Mutating a helical minibinder against a DUF4913 protein

The site on this target, a DUF4913 domain-containing protein from Micrococcales, posed a mixed chemical problem. Acidic side chains lay beside aromatic rings and exposed backbone, so a binder had to cover greasy surface while accommodating charges and hydrogen-bonding groups. Every structure and binding outcome here came from computation, with nothing measured in the lab.

Target sequence: MTDSFDFDSPEFEGEEQPTQEAPTQEAPTLFYGTVDEFVREHLRFKYRRTVGRPGRADLRWKAAWWESEEAISRLESIWRTWENARQDPIGLSDWWINHCDRQMAVLLSSTGPFAQSDDENKPGDPLPYAPPPAHFFEPERPA

Starting binder, 67 residues: MSRRRRSSSGSSKSRRERIEEIIEEIESAQKLAKRFKKEYGPGSEVLQRVLRIIRYLREELEELRRQ

Modelled complex:
Amino acid sequence: MTDSFDFDSPEFEGEEQPTQEAPTQEAPTLFYGTVDEFVREHLRFKYRRTVGRPGRADLRWKAAWWESEEAISRLESIWRTWENARQDPIGLSDWWINHCDRQMAVLLSSTGPFAQSDDENKPGDPLPYAPPPAHFFEPERPA
Amino acid sequence: MSRRRRSSSGSSKSRRERIEEIIEEIESAQKLAKRFKKEYGPGSEVLQRVLRIIRYLREELEELRRQ
């Protein structure tokens, strides 16, 4: 009996109040709808680094960055702090120094989440990019 | 192709082409799911995202085959 029970106990069905997930779009005026849109349309062009050259302590990046849970989490943080910071010119300087640079240093590290990537680009190119499967990132409410 | 299957549109769109696309997408997603399960385990969020995609694709495939 007990070893195969489910966690959806009857007492919890009335306790999961919908008020916690109210469709509040507190800061819903996001410029980008998903972290993928932010990486594809913004970050990869604004943070250009030459990656993937063998034979030196070089930077690593994976075009399919969304295959890493760590990278997803860090990039989402870069994106959402950018969304907050873009409303204030001083905010963007703080975003570069305290959010973008710090997270990207980990992501681009030869010992980071993309250490085994062989993806490369040429000097001056945007970071390599490959799209995730459709619906891999569900957008917030349409802008 | 049979316009008679969905006469409301009279569309001769390649139902067969969409079926082939879905099969390829499922195969690609299954390979990705195997990698995610191995790398992050069966409870990982990235695996759950891919499994949901596979479910949607299988539902669409089944619907197209019924027509």

The binder presented two helices. On the first, L32 lay against the target's W66, F36 against its E67 and F136, and Y40 against its E69, while R35 formed a salt bridge with its E67. On the second, binder residues V46, R49, V50 and I53 gathered around the target's F136. A script chose the mutations, and each candidate was built on the running best and compared with it.

The first candidate combined F36L and R49D. Binder F36 had rested on the target's E67 and F136, and binder R49 had lain against F136 and hydrogen-bonded to its backbone. The result was a much worse predicted binder, with no reliable placement on the target. Leucine offers less surface than phenylalanine, and aspartate brings negative charge to an acidic site without arginine's hydrogen-bond donors. Either could have been responsible, and the starting design stayed.

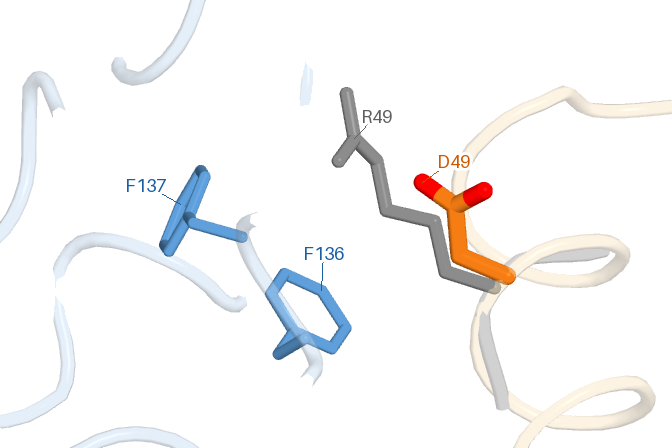
R49D near target F136 and F137, overlaid on the earlier pose, with the old side chain gray, the new one orange and target residues blue. Dashes in these pictures mark polar contacts in a single prediction; some don't hold up in repeat predictions, and the text doesn't count them.

Y40W and R49L came next. Binder Y40 had hydrogen-bonded to the backbone of target E67 and touched E69, while R49 held the target's F136. With these mutations, predicted affinity fell, and neither was kept. The model found no convincing complex. Tryptophan lacks tyrosine's hydroxyl and leucine's side chain cannot hydrogen-bond, so the loss of links to the target's backbone was a plausible cause.

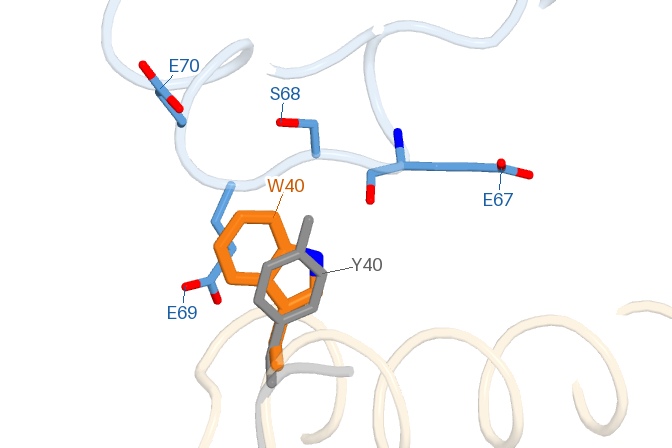
Y40W overlaid on the earlier pose, beside target E67, S68, E69 and E70.

S11Y changed a binder loop residue with no lasting target contact, and V46I changed a second-helix residue that touched target E69 and F136 and hydrogen-bonded to E69 through its backbone. The computed effect was favorable for binding, and this candidate became the running best. The binder shifted, with I46 now nestled against the target's E67, E69 and I72, while Y11 stayed out of the interface. Isoleucine's extra carbon may have filled space near I72, though V46I was never tried alone.

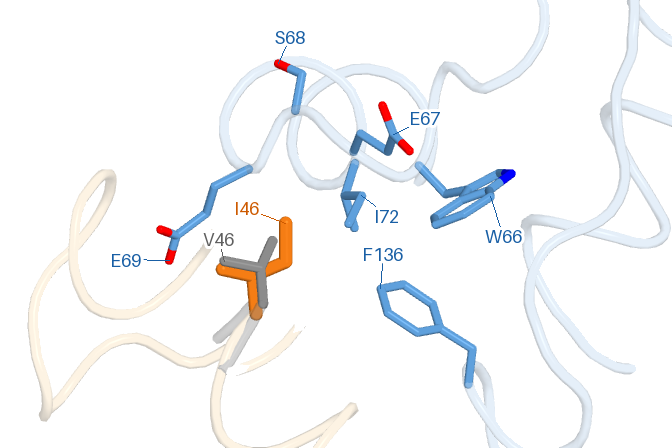
V46I among target W66, E67, S68, E69, I72 and F136, with the old binder overlaid on the new pose.

S44K and R52N altered the binder's margins, where loop residue S44 grazed target E69 and second-helix R52 grazed F136 and E138. Modelled with the target, the variant seemed no different as a binder and was not adopted. The pose moved, K44 still only brushed E69, and N52 made no persistent contact. Presumably neither position contributed much at this stage.

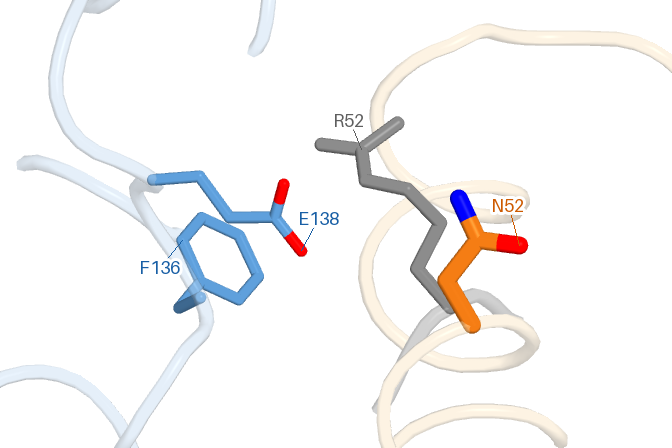
R52N beside target F136 and E138.

Another candidate paired R52Y with I53K. Binder R52 was only in glancing contact with the target, but I53 sat against its P133, H135 and F136. The predicted interaction was badly undermined, and the pair was dropped. No dependable pose emerged. Since R52 had just been replaced at no apparent cost, the likelier culprit was a charged lysine pressed into a cluster of rings, although the bulk of tyrosine could also have mattered.

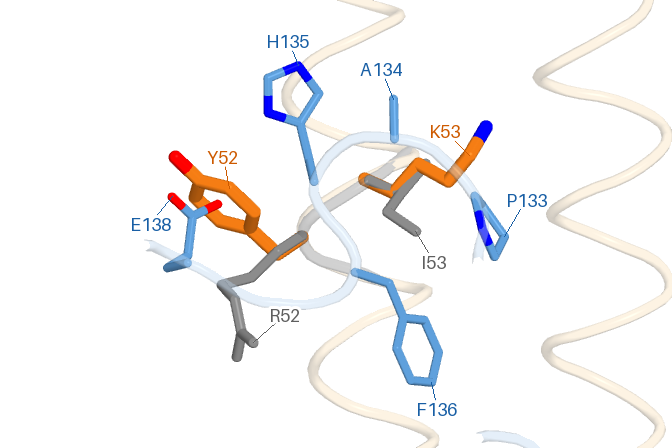
I53K and R52Y overlaid on the earlier pose, near target P133, A134, H135, F136 and E138.

F36Y added a hydroxyl to the binder ring that lay on target E67 and F136, and I54T changed a second-helix residue with no steady part in the interface. Together they gave a far worse predicted binder, which was set aside. The model could not dock it with confidence. The hydroxyl may have lacked room or a partner, or threonine may have weakened the packing between the binder's helices.

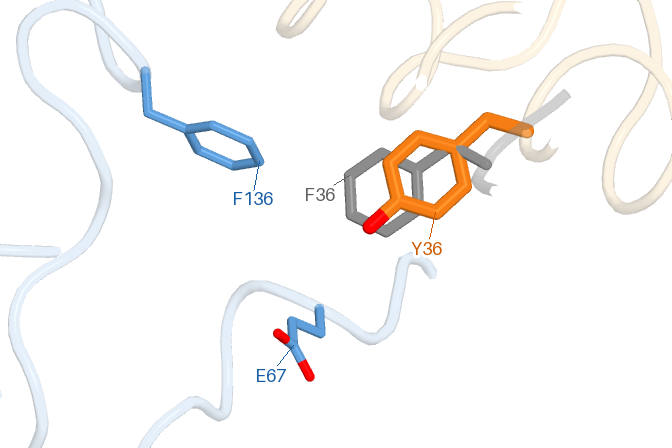
F36Y beside target E67 and F136.

G43Q replaced a glycine in the binder's connecting loop, clear of the target, and I53V shortened the side chain resting on target P133, H135 and F136. Predicted affinity rose sharply, and both mutations entered the running best. V53 kept the same partners and Q43 made no stable contact, but the binder settled into a new position where its R52 hydrogen-bonded to the backbone of target H135 and F136. A smaller residue at 53, still hydrophobic, may have let the helix approach more closely. Glutamine could also have reshaped the loop, so the credit belonged to the pair.

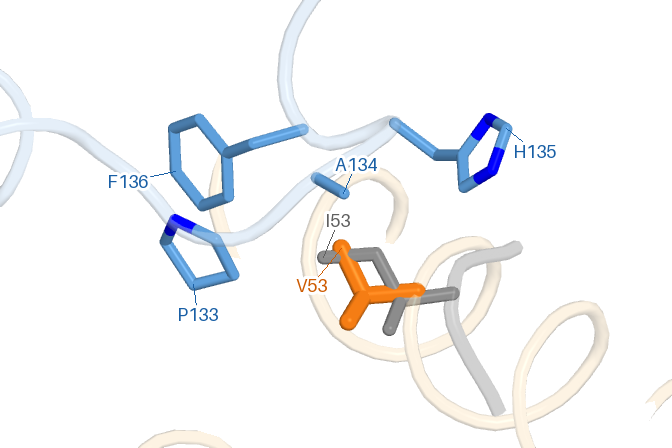
I53V beside target P133, A134, H135 and F136.

I46F and Y56W enlarged two residues on the binder's second helix. I46 had been fitted among target E67, S68, E69 and I72, and Y56 had leaned on H135. The computed effect was strongly unfavorable, so the running best stood. With no credible pose to inspect, the cause was uncertain, but a rigid ring might not have fitted where isoleucine did, and tryptophan might have crowded H135.

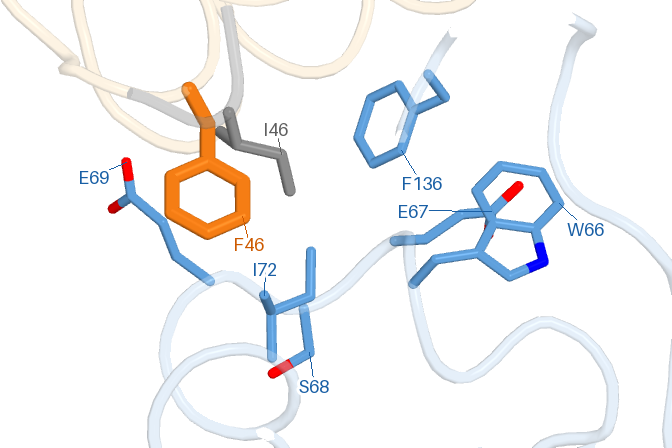
I46F among target W66, E67, S68, E69, I72 and F136.

On the first helix, L32V shortened the binder residue touching target W66, and Y40K replaced the tyrosine that lay on E69 and by now hydrogen-bonded to the backbone of both E67 and E69. The modelled variant appeared to be a much weaker binder and was discarded. It had no well-defined binding position. Lysine might seem a natural partner for glutamates, but it probably could not reproduce tyrosine's flat surface and precisely placed hydroxyl. Valine may also have fallen short of W66.

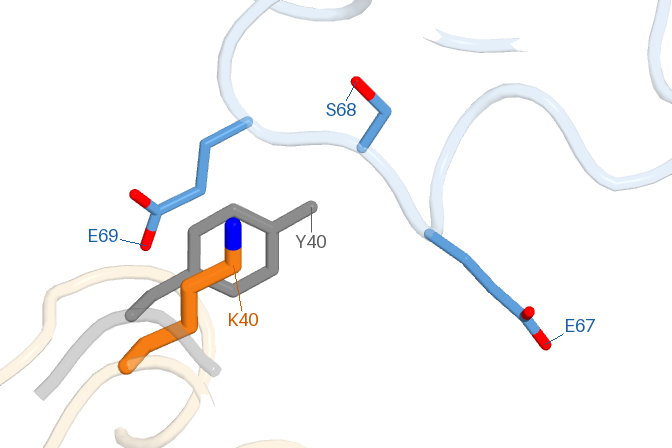
Y40K beside target E67, S68 and E69.

F36N was then combined with R52Y. Binder F36 still covered target E67 and F136, while R52 now made a salt bridge with E138 as well as its hydrogen bonds to the H135 and F136 backbone. These mutations severely undermined the predicted interaction and were not kept. N36 lost hold of the target, and Y52 touched and hydrogen-bonded to E138 but gave up the backbone links. The binder shifted and its Y40 lost its backbone hydrogen bonds too. New contacts from binder S44 and I46 to target E69, and from I46 to F136, evidently did not compensate. Position 52 seemed to matter more in this arrangement, though removing the F36 ring could alone have explained the loss.

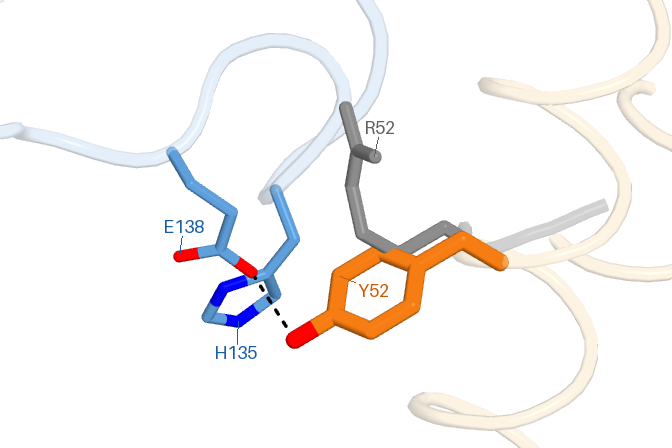
R52Y near target H135 and E138, with the old binder overlaid on the new pose.

Y40L and E45P flanked the binder's connecting loop. Y40 had held the backbone of target E67 and E69, and E45 had hydrogen-bonded to E69 through its own backbone. The pair made a far worse predicted binder and was rejected. L40 only skimmed E67, and P45 touched E69 without the hydrogen bond. Binder L32 gained contact with target P133 and I46 with F136, but F36 left F136 and R52 lost its bond to H135. Leucine has no hydroxyl and proline no backbone NH, so both mutations plausibly removed polar anchors.

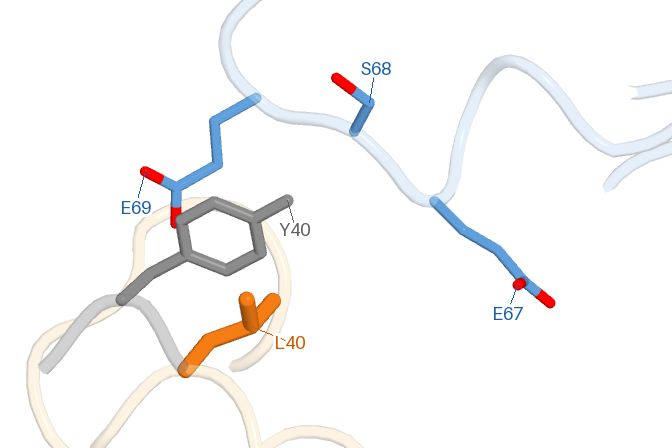
Y40L beside target E67, S68 and E69.

I26L and E39K changed first-helix residues of the binder that had no steady contact with the target. Predicted affinity rose, and the candidate became the running best. Neither new residue engaged the target, so contacts did not explain the gain. Swapping glutamate for lysine may have suited the acidic site from a distance, or leucine may have stabilized the helix.

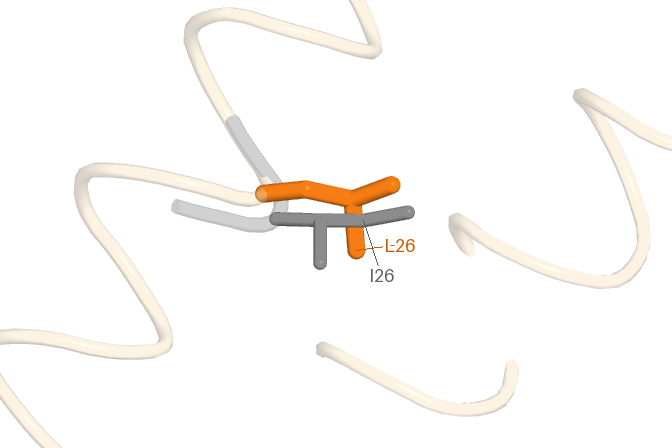
I26L, with no target residue close enough to draw.

R6A and S12G fell in the binder's N-terminal loop, where neither original residue held the target. The computed effect was neutral, and they were not carried forward. The replacements also stayed free, consistent with a tail that took little part in binding.

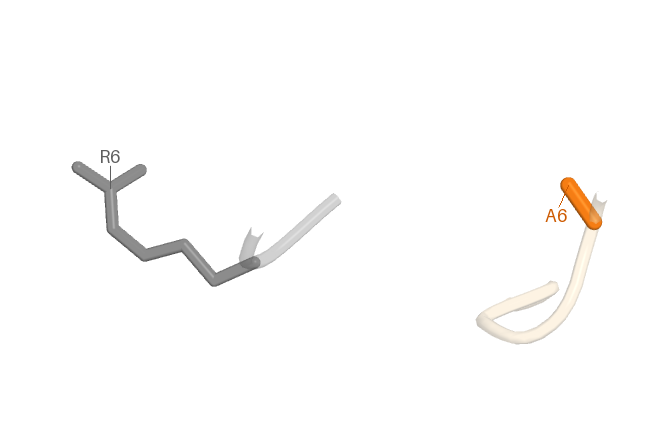
R6A with the old binder overlaid on the new pose and no target residue close enough to draw.

I46W and Y56T revisited the binder's contacts with target E67, S68, E69 and I72 at position 46 and with H135 at position 56. In the model this variant looked like a much weaker binder, and it was dropped. It could not be placed reliably. As with phenylalanine, a ring at 46 was probably too bulky, but both candidates had also replaced Y56, so losing that tyrosine remained a possible cause.

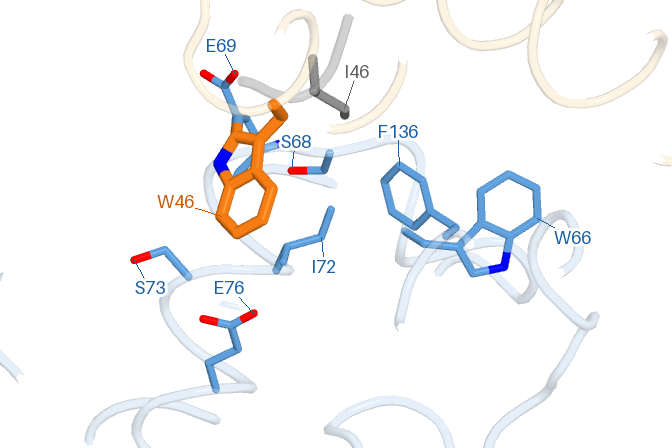
I46W among target W66, S68, E69, I72, S73, E76 and F136.

S12G, in the binder's free tail, was paired with V50I, at a residue resting on target F136. The predicted interaction was undisturbed, and the running best was retained. I50 lay against the same ring, suggesting room for an extra carbon but little reward for it.

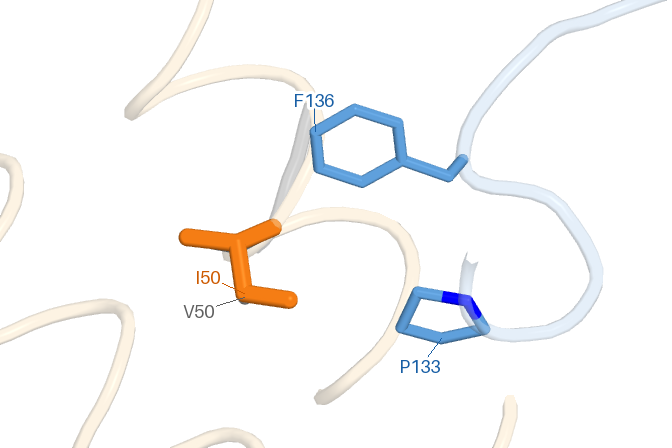
V50I beside target P133 and F136.

S12G was also tried with S28A on the binder's first helix, neither serine having had a lasting target contact. There was essentially no change in predicted binding, and neither mutation was taken up. Both new residues stayed off the interface, and any help that alanine gave the helix did not show.

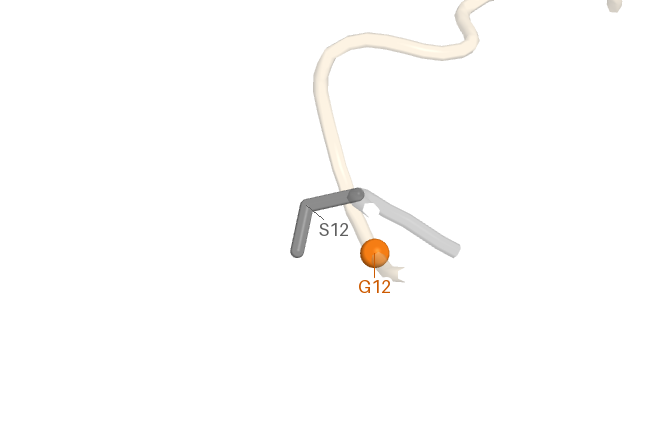
S12G, with no target residue close enough to draw.

I23L on the binder's first helix and P42A in its connecting loop likewise replaced residues that did not engage the target. Predicted affinity held, and the running best stayed. Neither replacement picked up a contact, and the loop apparently tolerated losing its proline.

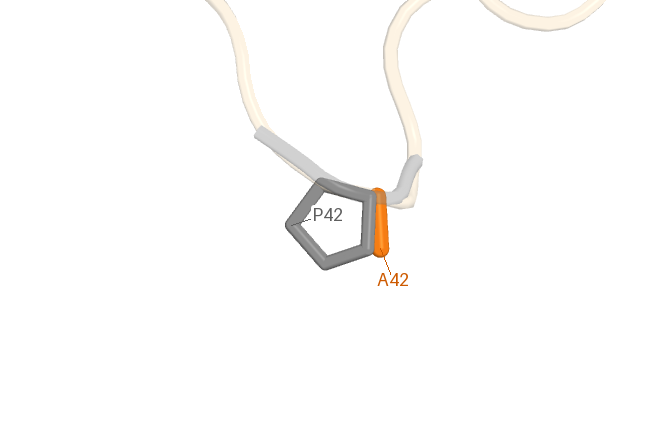
P42A, with no target residue close enough to draw.

The overall best design was the one reached with I26L and E39K, which also carried S11Y, V46I, G43Q and I53V. It had a confidently modelled interface and was predicted to bind far better than the starting design.

Final binder: MSRRRRSSSGYSKSRRERIEEIIEELESAQKLAKRFKKKYGPQSEILQRVLRVIRYLREELEELRRQ

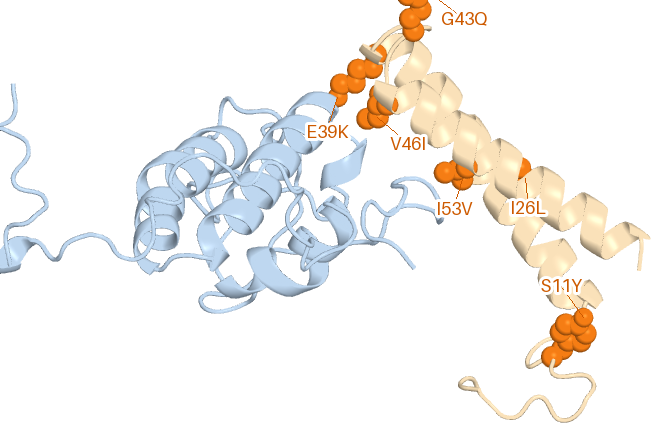
The whole final complex, with the target pale blue, the binder pale orange and the side chains that differ from the start as orange spheres.

For this target, the predictions favored a hydrophobic center of modestly sized side chains. On the binder, that meant phenylalanine at 36 and valine or isoleucine at 50 against target F136, valine at 53 against P133 and F136, and isoleucine at 46 reaching I72. Binder L32 covered target W66 and Y56 covered H135.

Around that center, the predictions favored side chains able to bond to exposed backbone and pair with glutamates. Binder Y40 held the backbone of target E67 and E69, and the backbone of binder E45 bonded to E69. Binder R49 and R52 held the target's backbone around F136 and formed salt bridges with E76 and E138 respectively, while R35 paired with E67 despite lying near the like-charged K62.

The changes to avoid, judging from candidates that always carried paired mutations, were replacing binder F36, Y40 or R49, putting an aromatic ring at 46, a charge at 53 or proline at 45, and removing R52 once it had engaged the target. Candidates that altered L32 or Y56 also fared poorly in the predictions, while several mutations in the tail and away from the interface made little difference.